Reading a nanobody interface, one variant at a time

The target is a transporter protein from Geobacter soli, possibly a single domain of it. The site is a surface of beta strands and neighbouring loops, and the binder is a 115-residue nanobody. Every structure here is computed, and every conclusion about binding is a prediction rather than a measurement.

Target sequence: MKVSARNVLLGTVSGITRGAVNAEVSLALKGGPPIAAVVTNASIDSLGLAVGKEAYAIVKASSIIIGTDLHGATVSARNIMCGTIVKVIEGPVSTEVDVEIGAGNTLSAVITHESAVRLGLREGGHACALFKASSVILGVN

Starting nanobody: QVQLVESGGGLVQAGGSLRLSCAASGFTISDADLYWYRQAPGKEREWVAAIMEGGSTGEYADSVKGRFTISRDNAKNTVYLQMNSLKPEDTAVYYCYVQGSVNYWGQGTQVTVSA

Here is the predicted structure of the unmutated complex.
């Protein structure tokens, strides 16, 4: 699969909960927690998604929020993935932050330069990537 | 304080059974998706079973389907994994994971299945 999005994570469908219009899909990753996605019921049918099927979670770097102090925090974002910062790439107005979340999986976030400085983000530090289930695009080969 | 505490692991002979428990405190599991994962030595953590919020039956990885049963007891704030017909390849640390108002991993419980 070739897409412009920075984040493409391979997993196995571990659950599907259909609502009236939308479905929640759980995608089990190796080494990390499951990713939750909210997609239309039509997408479930057209992609042939079922428990046990391989699928990709596609997430834009600009859709990821980086946090550093999430002890006991309750947030509405279904996806919280924590790990070690392995790359910080500063640009004039934005900064890319790459967080390794296990099993060779890395999440790239693009945040403001000011936010990266304020949070003290540096290689070797710890960070959590947060993103909404509705911001996850599911794909198959 | 948010906690998930697994128990019920141990040493068992092949063909035997164990029941794992995962007790939650500091939050409720009633609105959550619940998972069991396992990690064998030198291997990646892998999905074993899931029971989704509002679902009546569990979903299982192919390697355990028909042998393992996930269940929840909302009144006791606890998720279970009944493991039957255990095989040596089921040897691993078993983790529960909750995805809901909090996202949280348990600390794990060791299951060892001897030949």
């Amino acid at each position: 699969m070739k897409v412009s999005a920075r984040n493409v994570l391979l997993g196995t469908v571990s659950g599907i909960t259909r609502g009236a219009v939308n479905a929640e899909v759980s995608l089990a990753l190796k080494g990390g927690p499951p990713i939750a996605a909210v997609v239309t019921n039509a997408s479930i049918d057209s992609l042939g998604l079922a428990v046990g099927k391989e699928a990709y979670a596609i997430v834009k770097a600009s859709s990821i929020i980086i946090g550093t102090d999430l002890h006991g925090a309750t947030v509405s974002a279904r996806n919280i993935m924590c790990g070690t910062i392995v790359k910080v790439i500063e640009g004039p107005v934005s900064t890319e932050v790459d967080v390794e979340i296990g099993a060779g999986n890395t999440l790239s976030a693009v945040i403001t330069h000011e936010s990266a400085v304020r949070l003290g983000l540096r290689e070797g530090g710890h960070a959590c990537a947060l993103f909404k289930a509705s911001s996850v695009i599911l794909g198959v080969n | 304080q948010v906690q998930l505490v697994e128990s019920g692991g141990g040493l068992v002979q092949a063909g035997g059974s164990l029941r794992l428990s995962c007790a939650a405190s500091g939050f409720t599991i009633s609105d959550a998706d619940l998972y069991w994962y396992r990690q064998a030595p030198g291997k990646e953590r892998e999905w074993v079973a899931a029971i989704m919020e509002g679902g009546s039956t569990g979903e299982y990885a192919d390697s355990v389907k028909g042998r393992f049963t996930i269940s929840r007891d909302n009144a006791k704030n606890t998720v279970y994994l009944q493991m039957n017909s255990l095989k040596p390849e089921d040897t691993a640390v078993y983790y529960c994971y909750v995805q809901g108002s909090v996202n949280y991993w348990g600390q794990g419980t060791q299951v060892t299945v001897s030949a």

Residues are numbered sequentially along each chain, not by an antibody scheme. In the starting model, the nanobody's Tyr35, Tyr37, Tyr97 and Trp105 gather around target Pro33 and Pro34, while its Asp33, Gln99 and Asn103 reach target Arg78. All mutations are in the nanobody. Each variant is made from, and compared with, the best design so far, called the working design.

1. Y35G/E59L is predicted to bind worse than the starting nanobody. In CDR1, Tyr35 hydrogen-bonds to target Ser26 and lies against Pro34, while Glu59 in CDR2 rests on target Val51. Glycine gives up both ring and hydroxyl, and leucine removes a charge. The variant has no reliable modelled position on the target, and either mutation could be responsible.

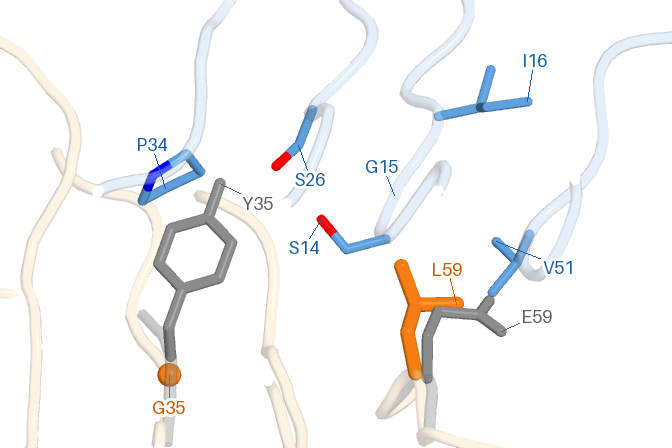
Y35G/E59L overlaid on the earlier pose near target Ser26, Pro34 and Val51, with old side chains gray, new ones orange and target residues blue. Here and below, any dashes link polar atoms that lie close in one sampled model; only those that persist from model to model count as bonds in the text.

2. E59S/Y97M is predicted to destabilize the complex, leaving its arrangement uncertain. Serine may be too short to reach target Val51. In CDR3, flexible methionine replaces a ring that covers target Pro33 and Pro34. Aromatic faces pair well with proline rings, so that loss may also matter.

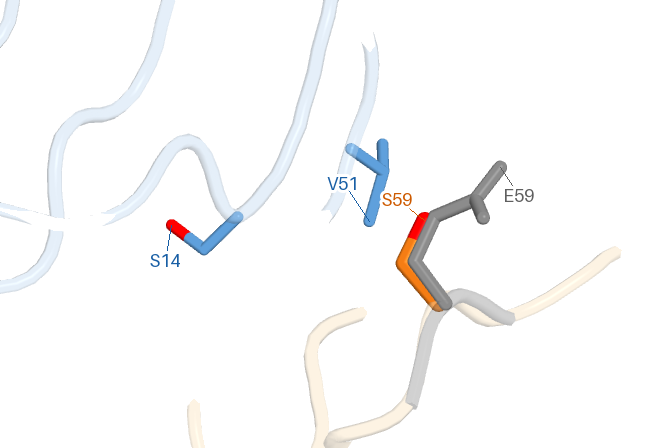
E59S overlaid on the earlier pose, with target Ser14 and Val51.

3. With D33Y/S101I, the nanobody is predicted to bind worse. Asp33 in CDR1 forms a salt bridge with target Arg78, which tyrosine cannot do, whereas Ser101 in CDR3 only brushes target Thr74 and Val75. The bridge is the more obvious suspect, but the paired mutations yield no trustworthy pose to examine.

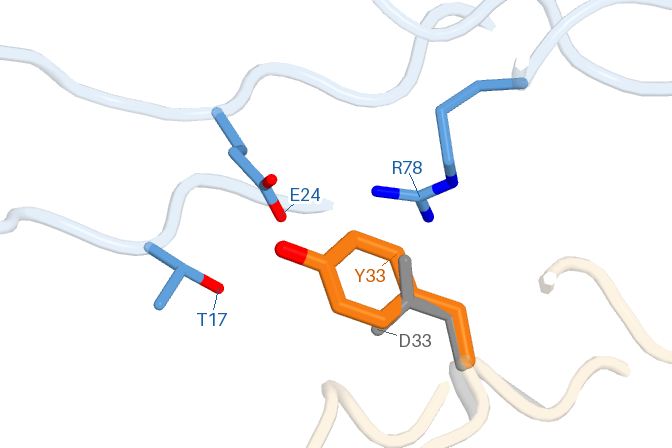
D33Y overlaid on the earlier pose, with target Thr17, Glu24 and Arg78.

4. Q99N/S101R is predicted to bind worse. Gln99 in CDR3 hydrogen-bonds to the backbone of target Arg78, and asparagine offers the same amide with less reach. Arginine also brings bulk and positive charge to position 101. Either could explain why the model finds no convincing fit.

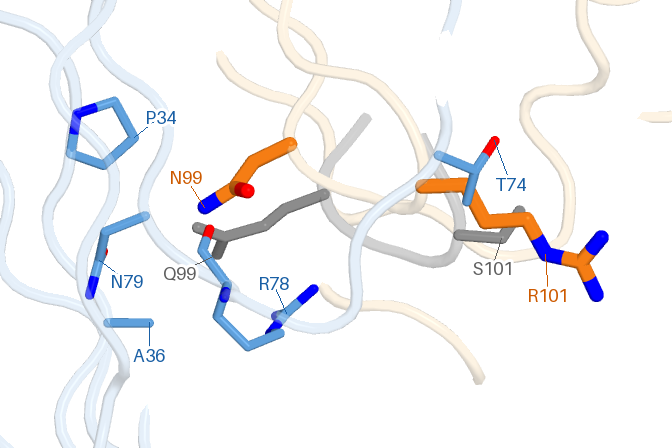
Q99N/S101R with target Pro34, Ala36, Thr74, Arg78 and Asn79.

5. D33R is predicted to destabilize the complex, and no dependable pose emerges. Asp33 sits near both the like-charged target Glu24 and the oppositely charged Arg78, so reversing its charge could help with one neighbour while repelling the other. The result suggests that pairing with Arg78 counts for more. The starting nanobody remains the working design.

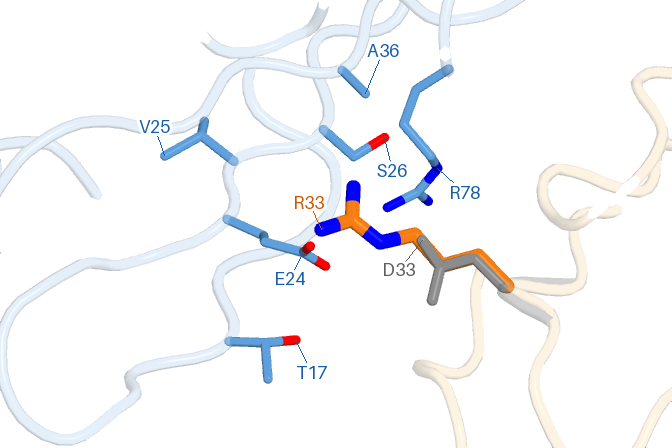
D33R overlaid on the earlier pose, with target Glu24, Ser26 and Arg78.

6. Q99W is predicted to bind better and becomes the working design. Where glutamine offers a hydrogen bond to the Arg78 backbone, tryptophan spreads across target Pro34, Ile35, Ala36 and Arg78. Its broad ring probably buries this largely nonpolar patch more fully. Other nanobody residues adjust too: Tyr35 switches its hydrogen bond and packing from target Ser26 to Ser14, Trp47 gains contact with Thr12, and Met52 eases away from Gly15.

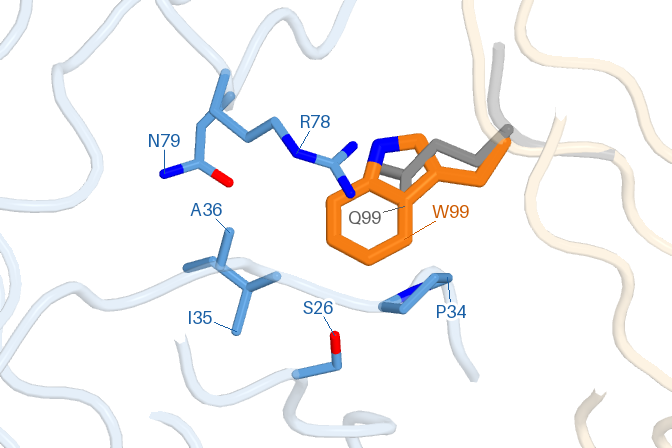
Q99W with target Pro34, Ile35, Ala36 and Arg78, the old binder overlaid on the new pose.

7. D33Q/A50H/W99L is predicted to bind much worse. It removes the charge that pairs with target Arg78, enlarges a small CDR2 residue that grazes target Ser14, and trades the tryptophan ring for a smaller branched chain. The variant cannot be placed with confidence, and the mutations' separate costs are unknown.

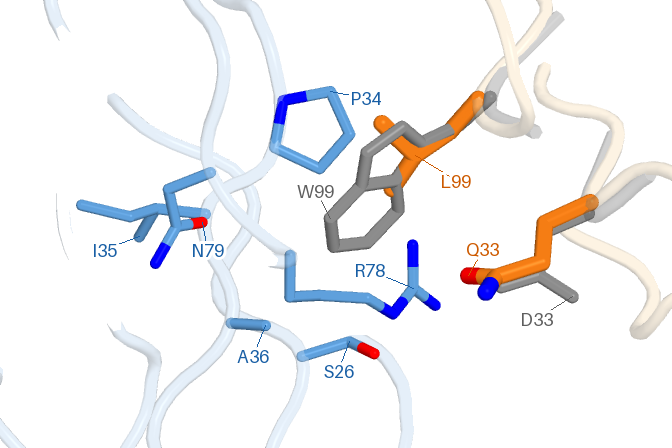
D33Q and W99L overlaid on the earlier pose, with target Pro34, Ile35, Ala36 and Arg78.

8. G54Q is predicted to bind about as well as the working design. Neither glycine nor glutamine at this CDR2 position keeps a consistent contact with the target, which fits the neutral result. The mutation is not carried forward.

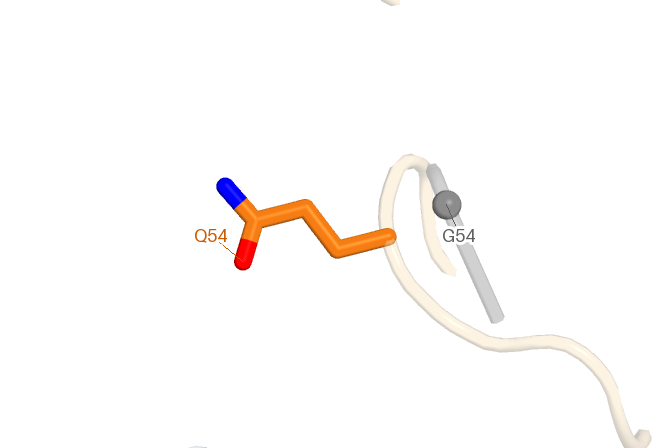
G54Q, with no target residue near enough to be drawn.

9. A50Q/Y97F/W99H is predicted to destabilize the complex severely, with no credible pose. Glutamine adds bulk beside target Ser14, and phenylalanine drops the hydroxyl from the ring over Pro33 and Pro34. Histidine is aromatic but smaller and more polar than tryptophan, so it may cover the Pro34 to Ala36 patch poorly. None of these effects is isolated.

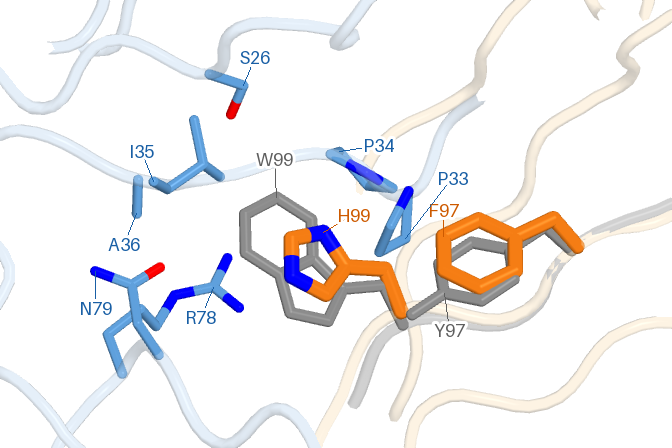
Y97F and W99H overlaid on the earlier pose, with target Pro33, Pro34, Ala36 and Arg78.

10. E53F/G54Q/G55A is predicted to stabilize the complex, and all three mutations join the working design. The contacts say little about why: these CDR2 positions have no lasting target contact beforehand, and afterwards only Gln54 lightly touches target Thr17. G54Q alone is neutral, so the gain seems to need at least one of its companions. Replacing glycines may stiffen the loop, and losing Glu53 alters its charge, but both explanations are conjecture.

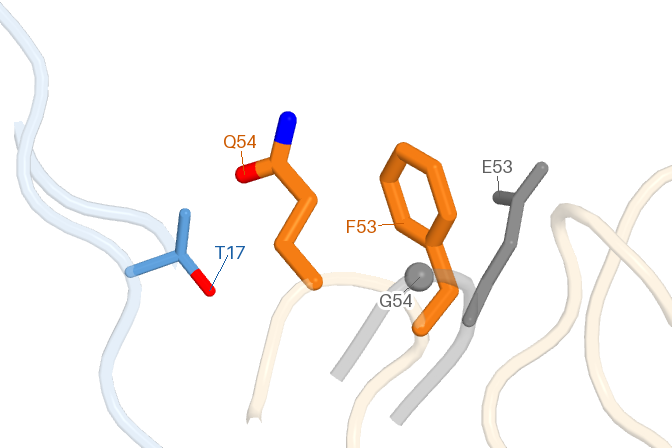
E53F and G54Q with target Thr17.

11. E59Q is predicted to bind much worse, and the model loses confidence in the pose. Glutamine is nearly the size of glutamate and should be able to rest on target Val51 in the same way, so that contact does not explain the result. The negative charge may matter, although no salt bridge is seen for Glu59.

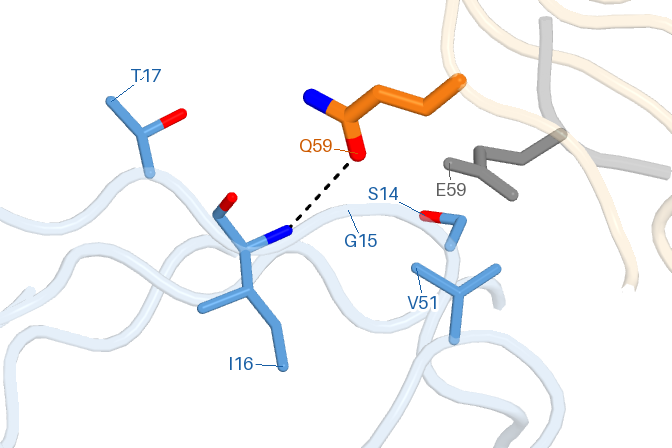
E59Q with target Ser14, Thr17 and Val51.

12. M52F is predicted to destabilize the complex greatly. Met52 in CDR2 only skims target Ser14, Gly15 and Ser26, whereas phenylalanine presses against all of them. A rigid, nonpolar ring may suit this small-residue, polar surface poorly. Whatever the cause, closer contact does not guarantee a better prediction.

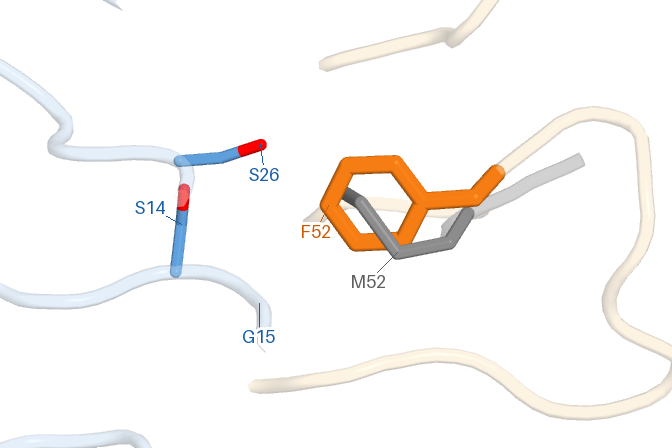
M52F with target Ser14, Gly15 and Ser26.

13. M52N/V102I is predicted to bind better and becomes the working design. In place of methionine's glancing contacts, Asn52 forms a hydrogen bond with target Thr17. Position 102 in CDR3 makes no persistent target contact as either valine or isoleucine. The new bond is a plausible source of the gain, and a small polar residue here would fit the phenylalanine result, but neither mutation is tested alone.

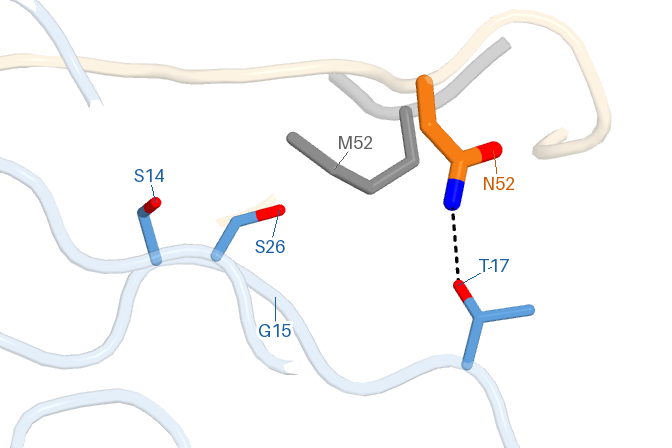
M52N with target Ser14, Gly15, Thr17 and Ser26.

14. W99I is predicted to bind far worse, with no settled pose. In the current working design, Trp99 covers target Pro34, Ile35, Ala36 and Arg78 and also hydrogen-bonds to the Arg78 backbone. Isoleucine is nonpolar but has neither a broad flat face nor a side-chain hydrogen-bond donor, suggesting that hydrophobicity alone is not enough.

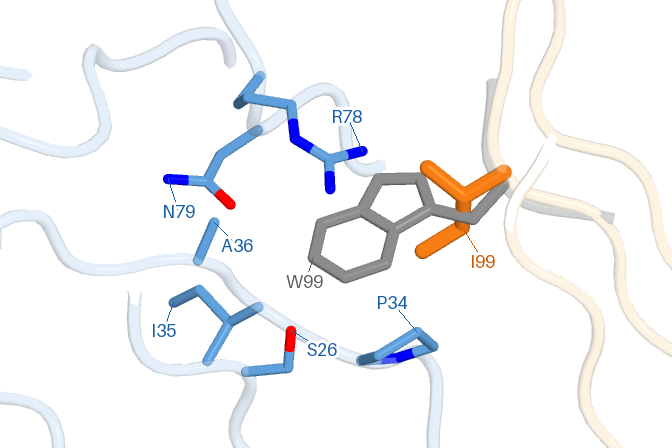
W99I overlaid on the earlier pose, with target Pro34, Ile35, Ala36 and Arg78.

15. W99N is predicted to destabilize the complex sharply, and its placement becomes unreliable. Asparagine can donate a hydrogen bond, but it may not reach the target's Arg78 backbone and offers little surface to Pro34, Ile35 and Ala36. Together with the isoleucine variant, this points to tryptophan's size and shape as important.

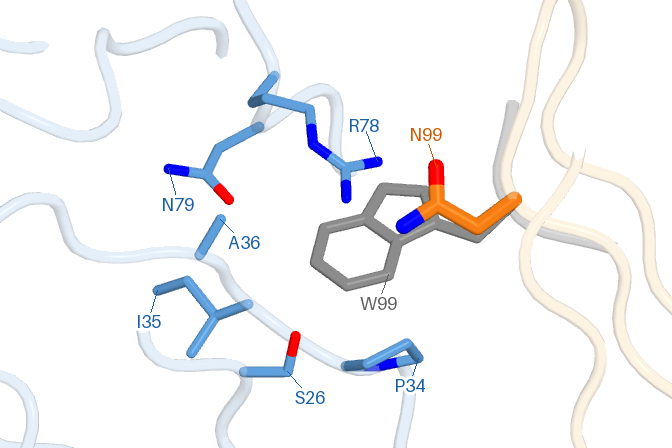
W99N overlaid on the earlier pose, with target Pro34, Ile35, Ala36 and Arg78.

16. For D33N/Q54N/W99N, the prediction is much worse binding, with no well-defined complex. W99N alone already causes a large loss, so little can be learned about its partners. D33N removes the charge facing target Arg78, and Q54N shortens a side chain that now has no stable target contact.

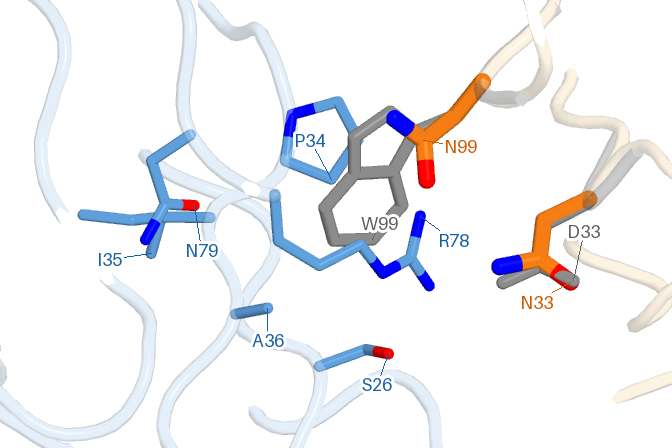
D33N and W99N overlaid on the earlier pose, with target Ser26, Pro34, Ala36 and Arg78.

17. E59W is predicted to bind much worse and gives no secure pose. Tryptophan could in principle offer target Val51 more nonpolar surface, but it adds bulk and removes a charge. Leucine, serine, glutamine and tryptophan all lack that charge and all appear in poorer variants, the latter two as single mutations. This hints at an electrostatic role that the contacts do not reveal.

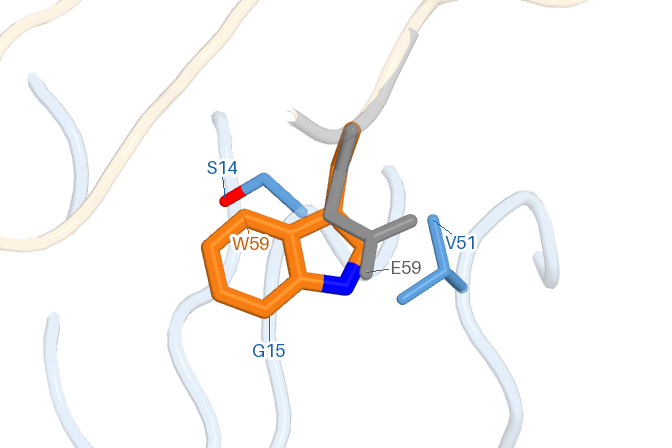
E59W overlaid on the earlier pose, with target Ser14, Gly15 and Val51.

The best design overall is variant 13, which carries M52N/E53F/G54Q/G55A/Q99W/V102I. It is predicted to bind far better than the starting nanobody, though its modelled interface is only moderately confident.

Final nanobody: QVQLVESGGGLVQAGGSLRLSCAASGFTISDADLYWYRQAPGKEREWVAAINFQASTGEYADSVKGRFTISRDNAKNTVYLQMNSLKPEDTAVYYCYVWGSINYWGQGTQVTVSA

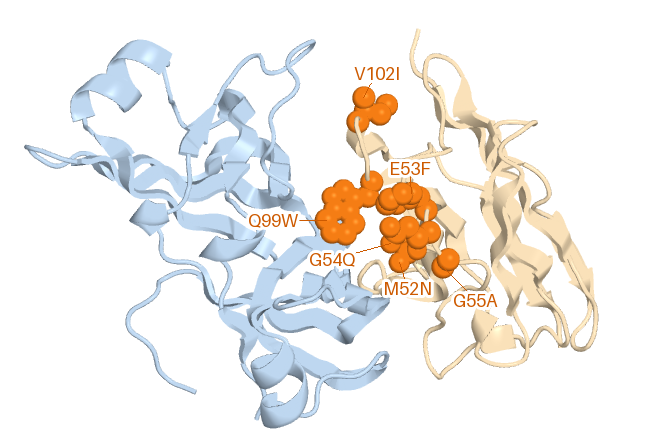
The whole final complex, with the target pale blue, the nanobody pale orange and the side chains that differ from the start as orange spheres.

The predictions favor a binder that surrounds the target's Gly32 to Ala36 stretch with aromatic side chains. The clearest preference is for tryptophan at nanobody position 99, where it also reaches target Arg78. Tyr35, Tyr37, Tyr97 and Trp105 complete this cluster, with Trp47 against target Thr12, Ser14 and Ala28 and a backbone hydrogen bond from Arg45 to target Gly31, although none of these is tested on its own.

Around that core, the models favor aspartate at position 33 to pair with target Arg78, and glutamate at position 59 beside target Val51. More tentatively, they favor a small polar residue at position 52 that can hydrogen-bond to target Thr17. The mutations at 53 to 55 and at 102 are supported only in the combinations tried. The changes to avoid, by these predictions, are a smaller residue in place of Trp99, a positive charge at 33, loss of the acid at 59, and a bulky ring at 52.